# A minibinder against the NrdR ATP-cone domain

A helical valine, contacted by four hydrophobic side chains of the starting binder, marks the binding site on the ATP-cone domain of the transcriptional repressor NrdR from Oceanobacillus iheyensis. The 64-residue minibinder meets this site with its second and third helices and its C-terminal residue. All structures and outcomes here are computational predictions, and none comes from an assay.

Target sequence: LIVVKKDGVRQEFSREKLMRGLIRACEKRPVALETIESIALEVEKKLRNAGNPEVSSNSIGEMVMELLSKVDEVSYVRFASVYRQFKDITV

Starting binder: MSRAMREVLSLVEQVKNEDDREKKAQFLIQAYNTTLQFQADNPDKIEEGRAAMLLFTETANRYL

This is the structural model for those sequences.
Amino acid sequence: LIVVKKDGVRQEFSREKLMRGLIRACEKRPVALETIESIALEVEKKLRNAGNPEVSSNSIGEMVMELLSKVDEVSYVRFASVYRQFKDITV
Amino acid sequence: MSRAMREVLSLVEQVKNEDDREKKAQFLIQAYNTTLQFQADNPDKIEEGRAAMLLFTETANRYL
């Protein structure tokens, strides 16, 4: 599964990298590590079930924001602000 | 100044005056959604849309 970033850079999807971004967004928030892990697993599951060998980083960001909005609104805003400011989801 | 930009500026002011972090986040969510709607409705006004998004990201980073 390949992630295509806005600048055209191609990387393998990394659940570990997604986990690090989520942990950063939820820093000092009452969000259990188990909840963060389940979000990352759900994103990966949705991407693999779509059957497309390539996915945009924008699609991943949108999935994360949807799931995170149901968990903790502060964490959601933190993730969205970073995602929109840098145009890429990076750790 | 567009109605959307005035709304975003009003929401930013509410964030600055709010002590409750979760209420700040709710105001920021409204500003974000207003910005997205403006960009969808006015794709030709690229600079104004970018300014609104920048205001959102800077306010979130500074006050949240």
């Amino acid at each position: 599964l390949i992630v295509v970033k806005k600048d055209g850079v191609r990387q393998e999807f990394s659940r570990e990298k997604l986990m690090r971004g989520l942990i950063r967004a939820c820093e000092k928030r009452p969000v259990a590590l188990e909840t963060i892990e389940s979000i990352a697993l759900e994103v990966e599951k949705k991407l693999r079930n779509a059957g497309n060998p390539e996915v945009s980083s924008n699609s991943i960001g949108e999935m994360v924001m949807e799931l995170l909005s149901k968990v903790d609104e502060v964490s959601y805003v933190r993730f969205a602000s970073v995602y929109r400011q840098f145009k890429d989801i990076t750790v | 100044m567009s109605r959307a930009m005035r709304e975003v500026l009003s929401l930013v002011e509410q964030v600055k005056n709010e002590d409750d972090r979760e209420k700040k986040a709710q105001f920021l969510i409204q500003a974000y959604n207003t910005t997205l709607q403006f960009q969808a409705d006015n794709p030709d006004k690229i600079e104004e849309g970018r300014a609104a998004m920048l205001l959102f990201t800077e306010t979130a980073n500074r006050y949240l």

Each candidate is made from, and compared with, the best design so far, called the parent.

## The two contact helices

The T57I candidate's engagement with the target likely intensifies by a large margin. On binder helix 3, threonine lies against target S81, R84 and Q85. Isoleucine keeps the R84 and Q85 contacts, and binder L54 now reaches target I89. Replacing the hydroxyl with a larger nonpolar group plausibly suits the aliphatic stems of R84 and Q85. This candidate becomes the parent.

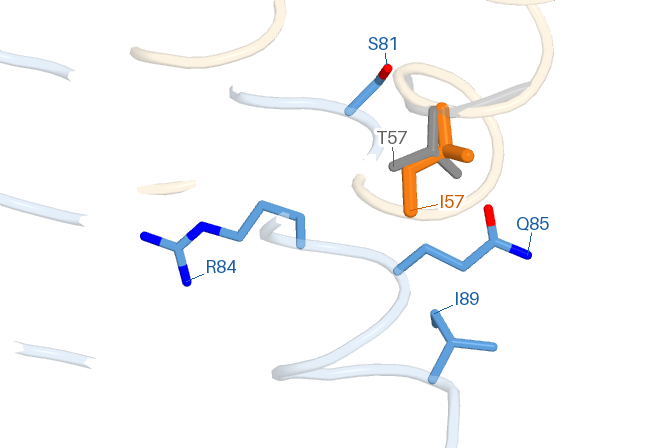
T57I beside target S81, R84, Q85 and I89, with the old side chain gray, the new one orange and target residues blue. Dashes in these pictures mark polar contacts in a single prediction; the text goes by what most predictions agree on, which may be fewer bonds.

L28V, when placed in the parent, shifts predicted binding very unfavorably. The helix 2 leucine rests on the site's central valine, target V77, and the candidate yields no reliable bound arrangement. The shorter side chain may fail to reach V77, and valine is also less suited to a helix. L28 stays.

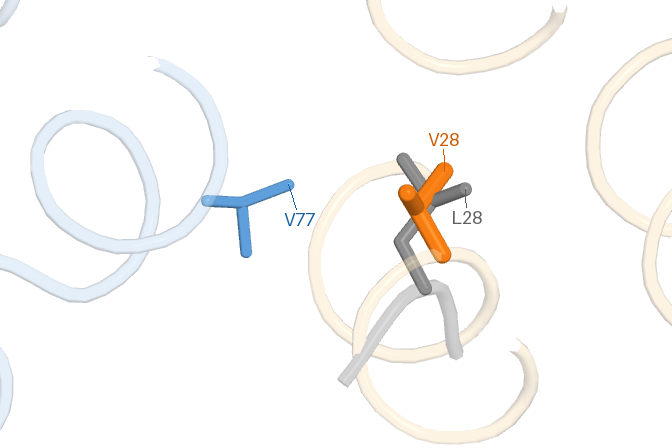
L28V with target V77.

With I29V, predicted affinity is diminished versus the parent. Binder I29, on helix 2, spans target E73, Y76 and V77, whereas valine retains only Y76. The hydrogen bond from binder Q26 to target E73 also disappears. Removing a single carbon appears to loosen this patch, and the mutation is dropped.

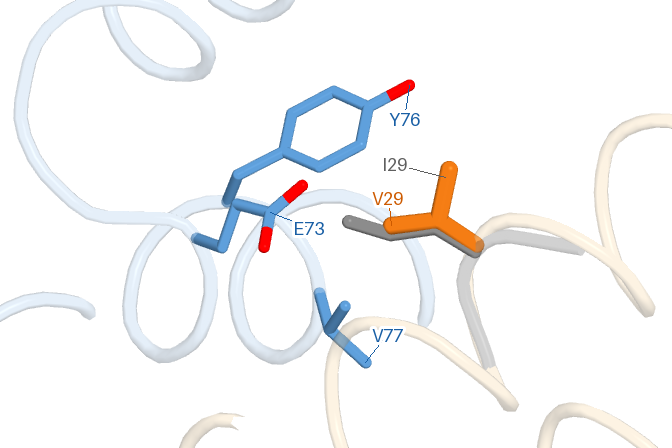
I29V with target E73, Y76 and V77.

The R21W candidate's engagement likely fades sharply. R21, on binder helix 2, contacts target V74 while sitting near the like charges of target R29 and R78. Tryptophan removes that charge, yet no dependable complex is predicted. Its rigid ring may be too bulky here, although the contacts cannot confirm this. The parent is unchanged.

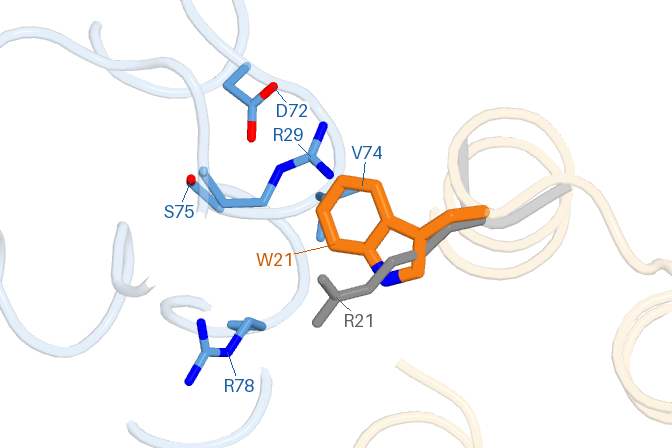
R21W laid onto the parent's pose, with target R29, D72, V74, S75 and R78.

Placing I29Y in the parent shifts modelled binding strongly for the worse. Where isoleucine fits against target E73, Y76 and V77, tyrosine leaves the binder's placement uncertain. Together with the valine result, this suggests a space that needs filling but cannot take a large aromatic ring. I29 is retained.

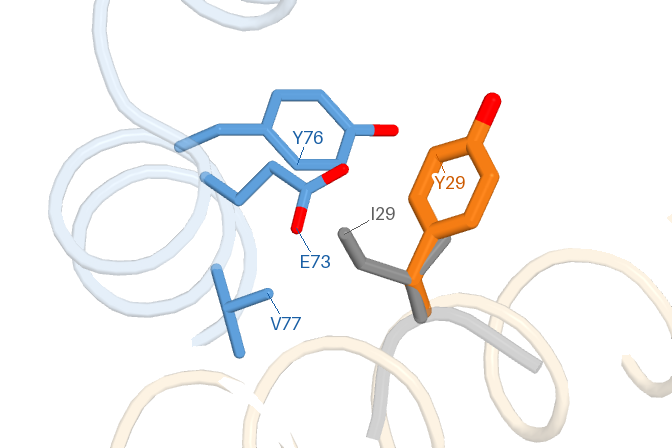
I29Y with target E73, Y76 and V77.

For L54P, computed affinity is greatly diminished versus the parent. Binder L54 contacts target I89 from helix 3, and the proline candidate has no well-defined binding mode. Proline lacks the backbone NH needed for helical hydrogen bonding, so distortion of the helix may matter more than the lost side chain. The mutation is set aside.

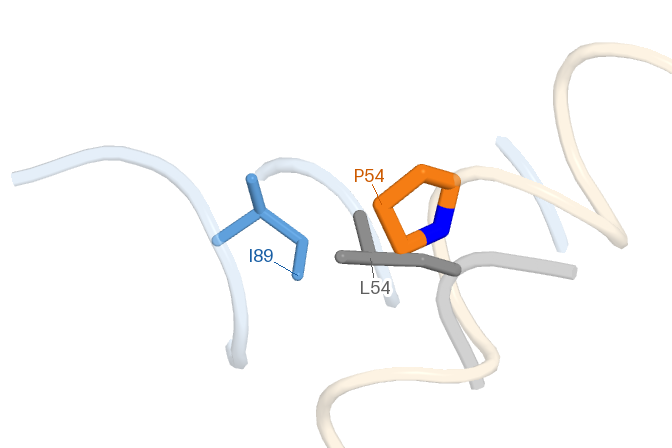
L54P laid onto the parent's pose, with target I89.

## The aromatic positions around target A80

The Y32F candidate's engagement with the target likely intensifies. On binder helix 2, tyrosine contacts target A80 and R84 and forms a hydrogen bond to R84. Phenylalanine gives up that bond, keeps both packing contacts, and adds target M65 and Y76. Elsewhere, binder L64 gains a backbone hydrogen bond to target R78, while binder L54 loses target I89. Without its hydroxyl, the ring seems to settle better into a largely nonpolar pocket. The parent now carries T57I and Y32F.

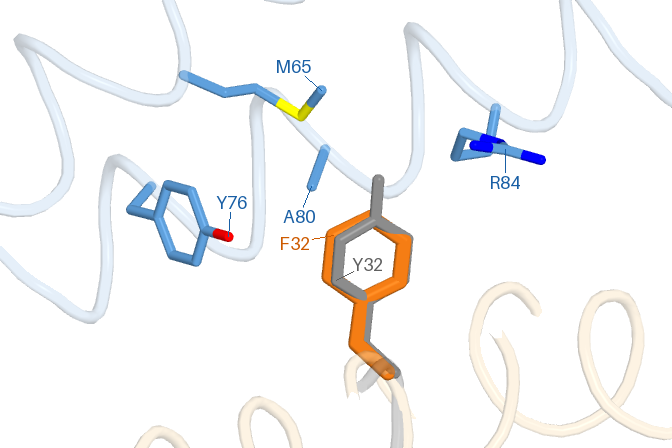
Y32F with target M65, Y76, A80 and R84.

F32W, introduced into this parent, causes a large unfavorable shift in predicted binding. Phenylalanine's fit among target M65, Y76, A80 and R84 gives way to a complex that cannot be modelled with confidence. The pocket probably accommodates one six-membered ring but not the larger indole. F32 stays.

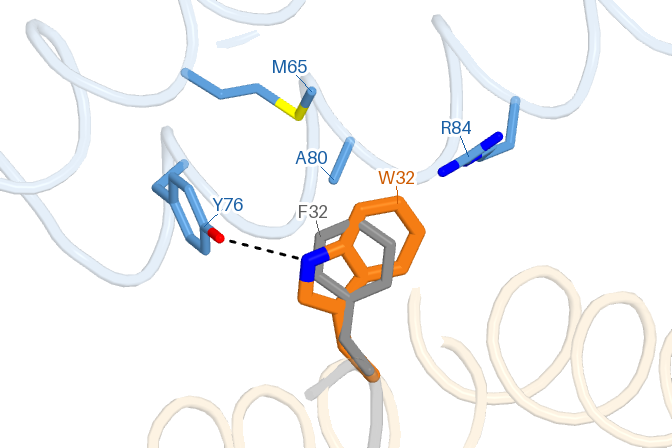
F32W with target M65, Y76, A80 and R84.

With F56H, expected affinity falls far below the parent's. F56, on binder helix 3, covers target V77, A80 and S81, while histidine only grazes V77 and S81. The binder moves, bringing its F32, L36 and R50 against target V77, R84 and Q85, respectively. It loses the contact between its R21 and target V74, and the salt bridge between its E22 and target R29. A smaller, polar ring appears unable to anchor this mostly nonpolar patch, and F56 is kept.

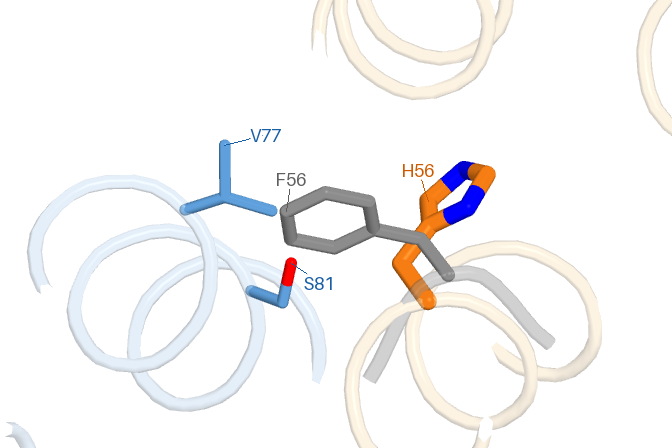
F56H with target V77 and S81, the parent laid onto the new pose.

The candidate combining L28I and F32K likely loses much of its engagement with the target. In the parent, L28 contacts target V77 and F32 occupies the pocket beside target A80; the double mutant finds no convincing placement. Lysine would put a charge into that pocket, and isoleucine changes the shape presented to V77, but their effects cannot be separated. Neither is carried forward.

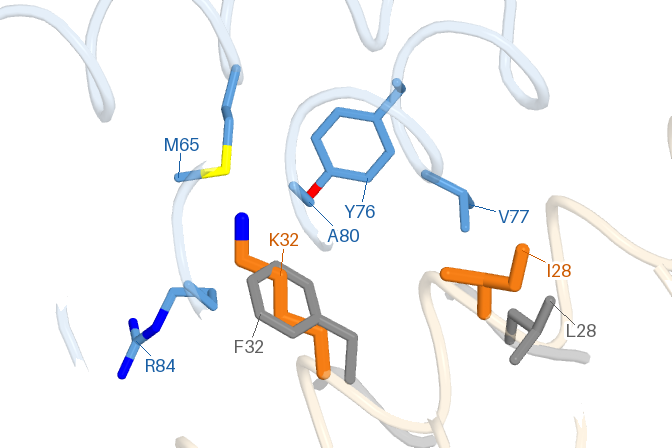
L28I and F32K laid onto the parent's pose, with target M65, Y76, V77, A80 and R84.

## The C-terminal ends of the contact helices

N61D, when placed in the parent, leaves predicted binding about where it was. N61, late in binder helix 3, only brushes target S81 and Q85, and aspartate makes no persistent contact. The backbone hydrogen bond between binder L64 and target R78 is lost, suggesting that neither it nor N61 contributes much in this parent. The parent keeps N61.

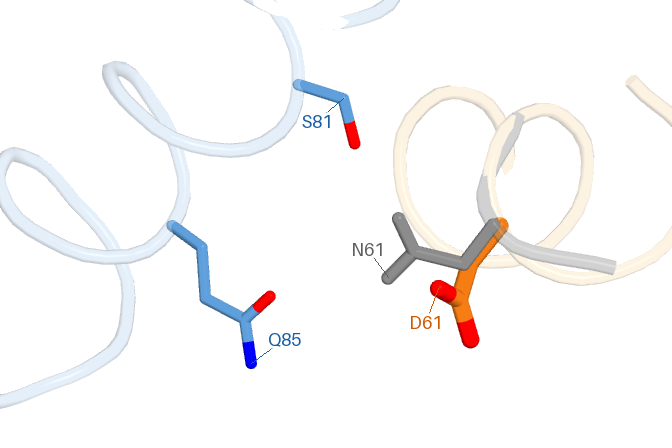
N61D with target S81 and Q85.

For L64F, modelled affinity is severely diminished versus the parent. The binder's terminal leucine, just beyond helix 3, lies against target V74 and V77 and makes the backbone hydrogen bond to R78. With phenylalanine, no trustworthy pose emerges. Both residues are hydrophobic, so size or shape is the probable cause. L64 remains.

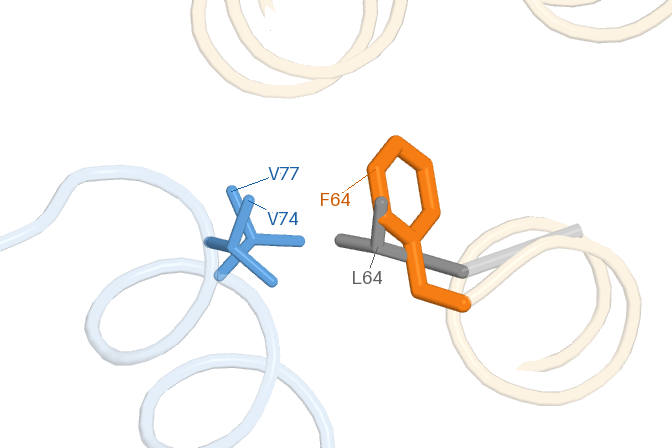
L64F laid onto the parent's pose, with target V74 and V77.

With L36Y and I57L together, engagement likely fades markedly. Binder L36, on helix 2, has only a glancing contact with target R84, while I57 in this parent sits against target S81, R84 and Q85. The candidate's bound arrangement is unresolved. Tyrosine might crowd R84, or leucine's different branching might spoil the packing at position 57. Neither mutation is tested alone, and both are dropped.

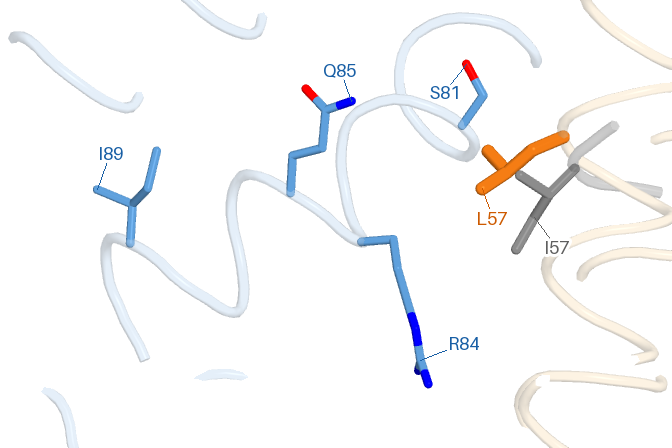
I57L with target S81, R84, Q85 and I89.

Adding A60I to the parent shifts computed binding very unfavorably. The helix 3 alanine makes only light contact with target V77 and S81. Isoleucine instead meets target R78, and the binder repositions: its F32 gains target V77 and S81, its M53 gains S81, and its R21 leaves target V74. The added bulk probably wedges apart helices that alanine allows to approach closely. A60 is retained.

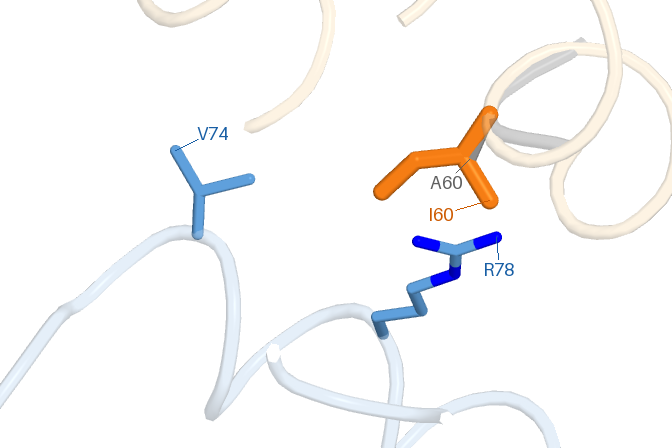
A60I with target V74 and R78, the parent laid onto the new pose.

## The edges near target R29 and I89

With R21D and E22D together, predicted affinity is improved over the parent. On binder helix 2, D21 gives up arginine's packing against target V74 and only skims V74 and R29, but it no longer places a positive charge near target R29 and R78. D22 preserves the salt bridge to target R29, though it lies near the like charge of target D72. Farther away, binder R50 gains a hydrogen bond to the backbone of target D88, and binder N61 gains one to target S81. Better charge matching without added bulk is a plausible explanation, but neither mutation can be credited separately. Both enter the parent.

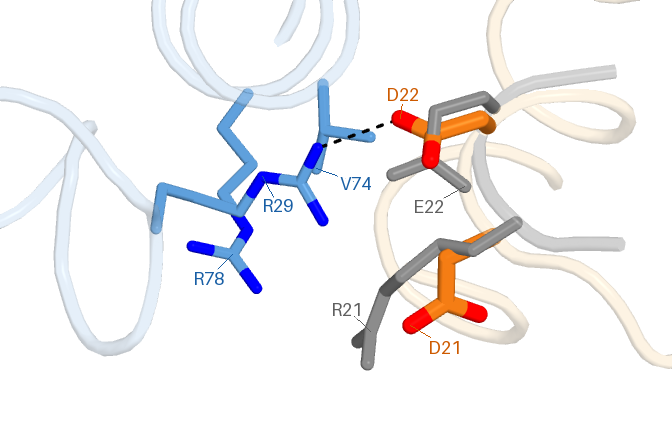
R21D and E22D with target R29, V74 and R78.

The L54E candidate's engagement likely remains steady. In this parent, binder L54 again contacts target I89. Glutamate holds no lasting contact, and the hydrogen bond from binder R50 to the target D88 backbone is lost. These peripheral interactions appear dispensable, which supports a backbone explanation for the proline result. The parent keeps L54.

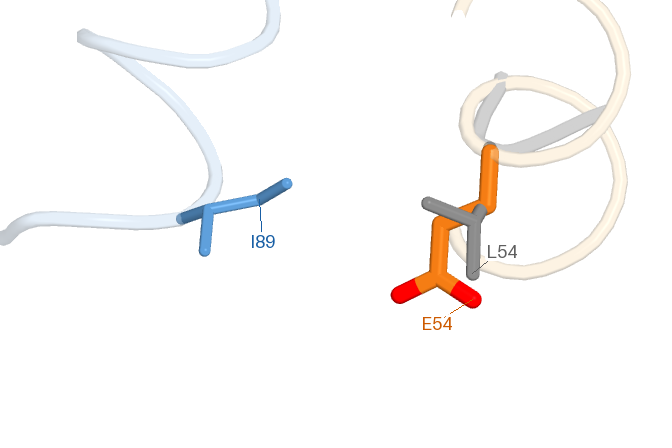
L54E with target I89.

## The interface as a whole

The best design carries R21D, E22D, Y32F and T57I. Its interface is confidently modelled, and its predicted binding is far better than that of the starting design.

Final binder: MSRAMREVLSLVEQVKNEDDDDKKAQFLIQAFNTTLQFQADNPDKIEEGRAAMLLFIETANRYL

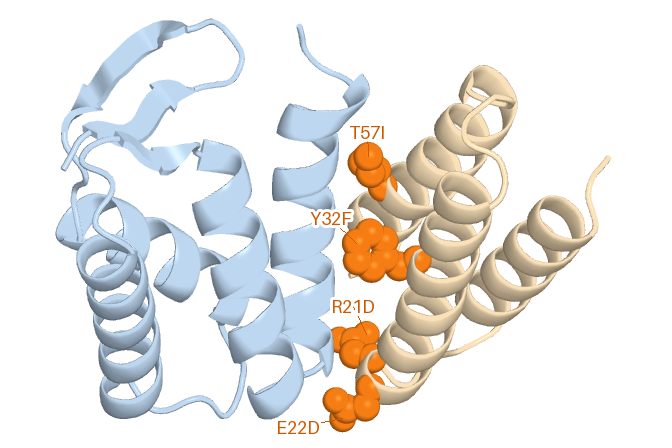
The final complex, with the target pale blue, the binder pale orange and side chains that differ from the start as orange spheres.

The predictions favor a closely fitted hydrophobic face around target V77 and A80. On the binder, this means leucine at 28 and 64, isoleucine at 29, and phenylalanine at 32 and 56, with F32 reaching target M65 and Y76. Isoleucine is preferred over threonine at 57, against the stems of target R84 and Q85, and position 60 does better with a small alanine than with isoleucine. Near target R29 and R78, the predictions favor paired aspartates at binder 21 and 22, with the salt bridge to R29 intact. Binder positions 54 and 61 each tolerate an acidic residue with little change.

The changes to avoid, as modelled, are shortening binder residues 28 or 29, placing a polar ring at 56, and putting proline within helix 3. Added bulk is also disfavored: tryptophan at 21 or 32, tyrosine at 29, isoleucine at 60 and phenylalanine at 64 all greatly weaken predicted binding.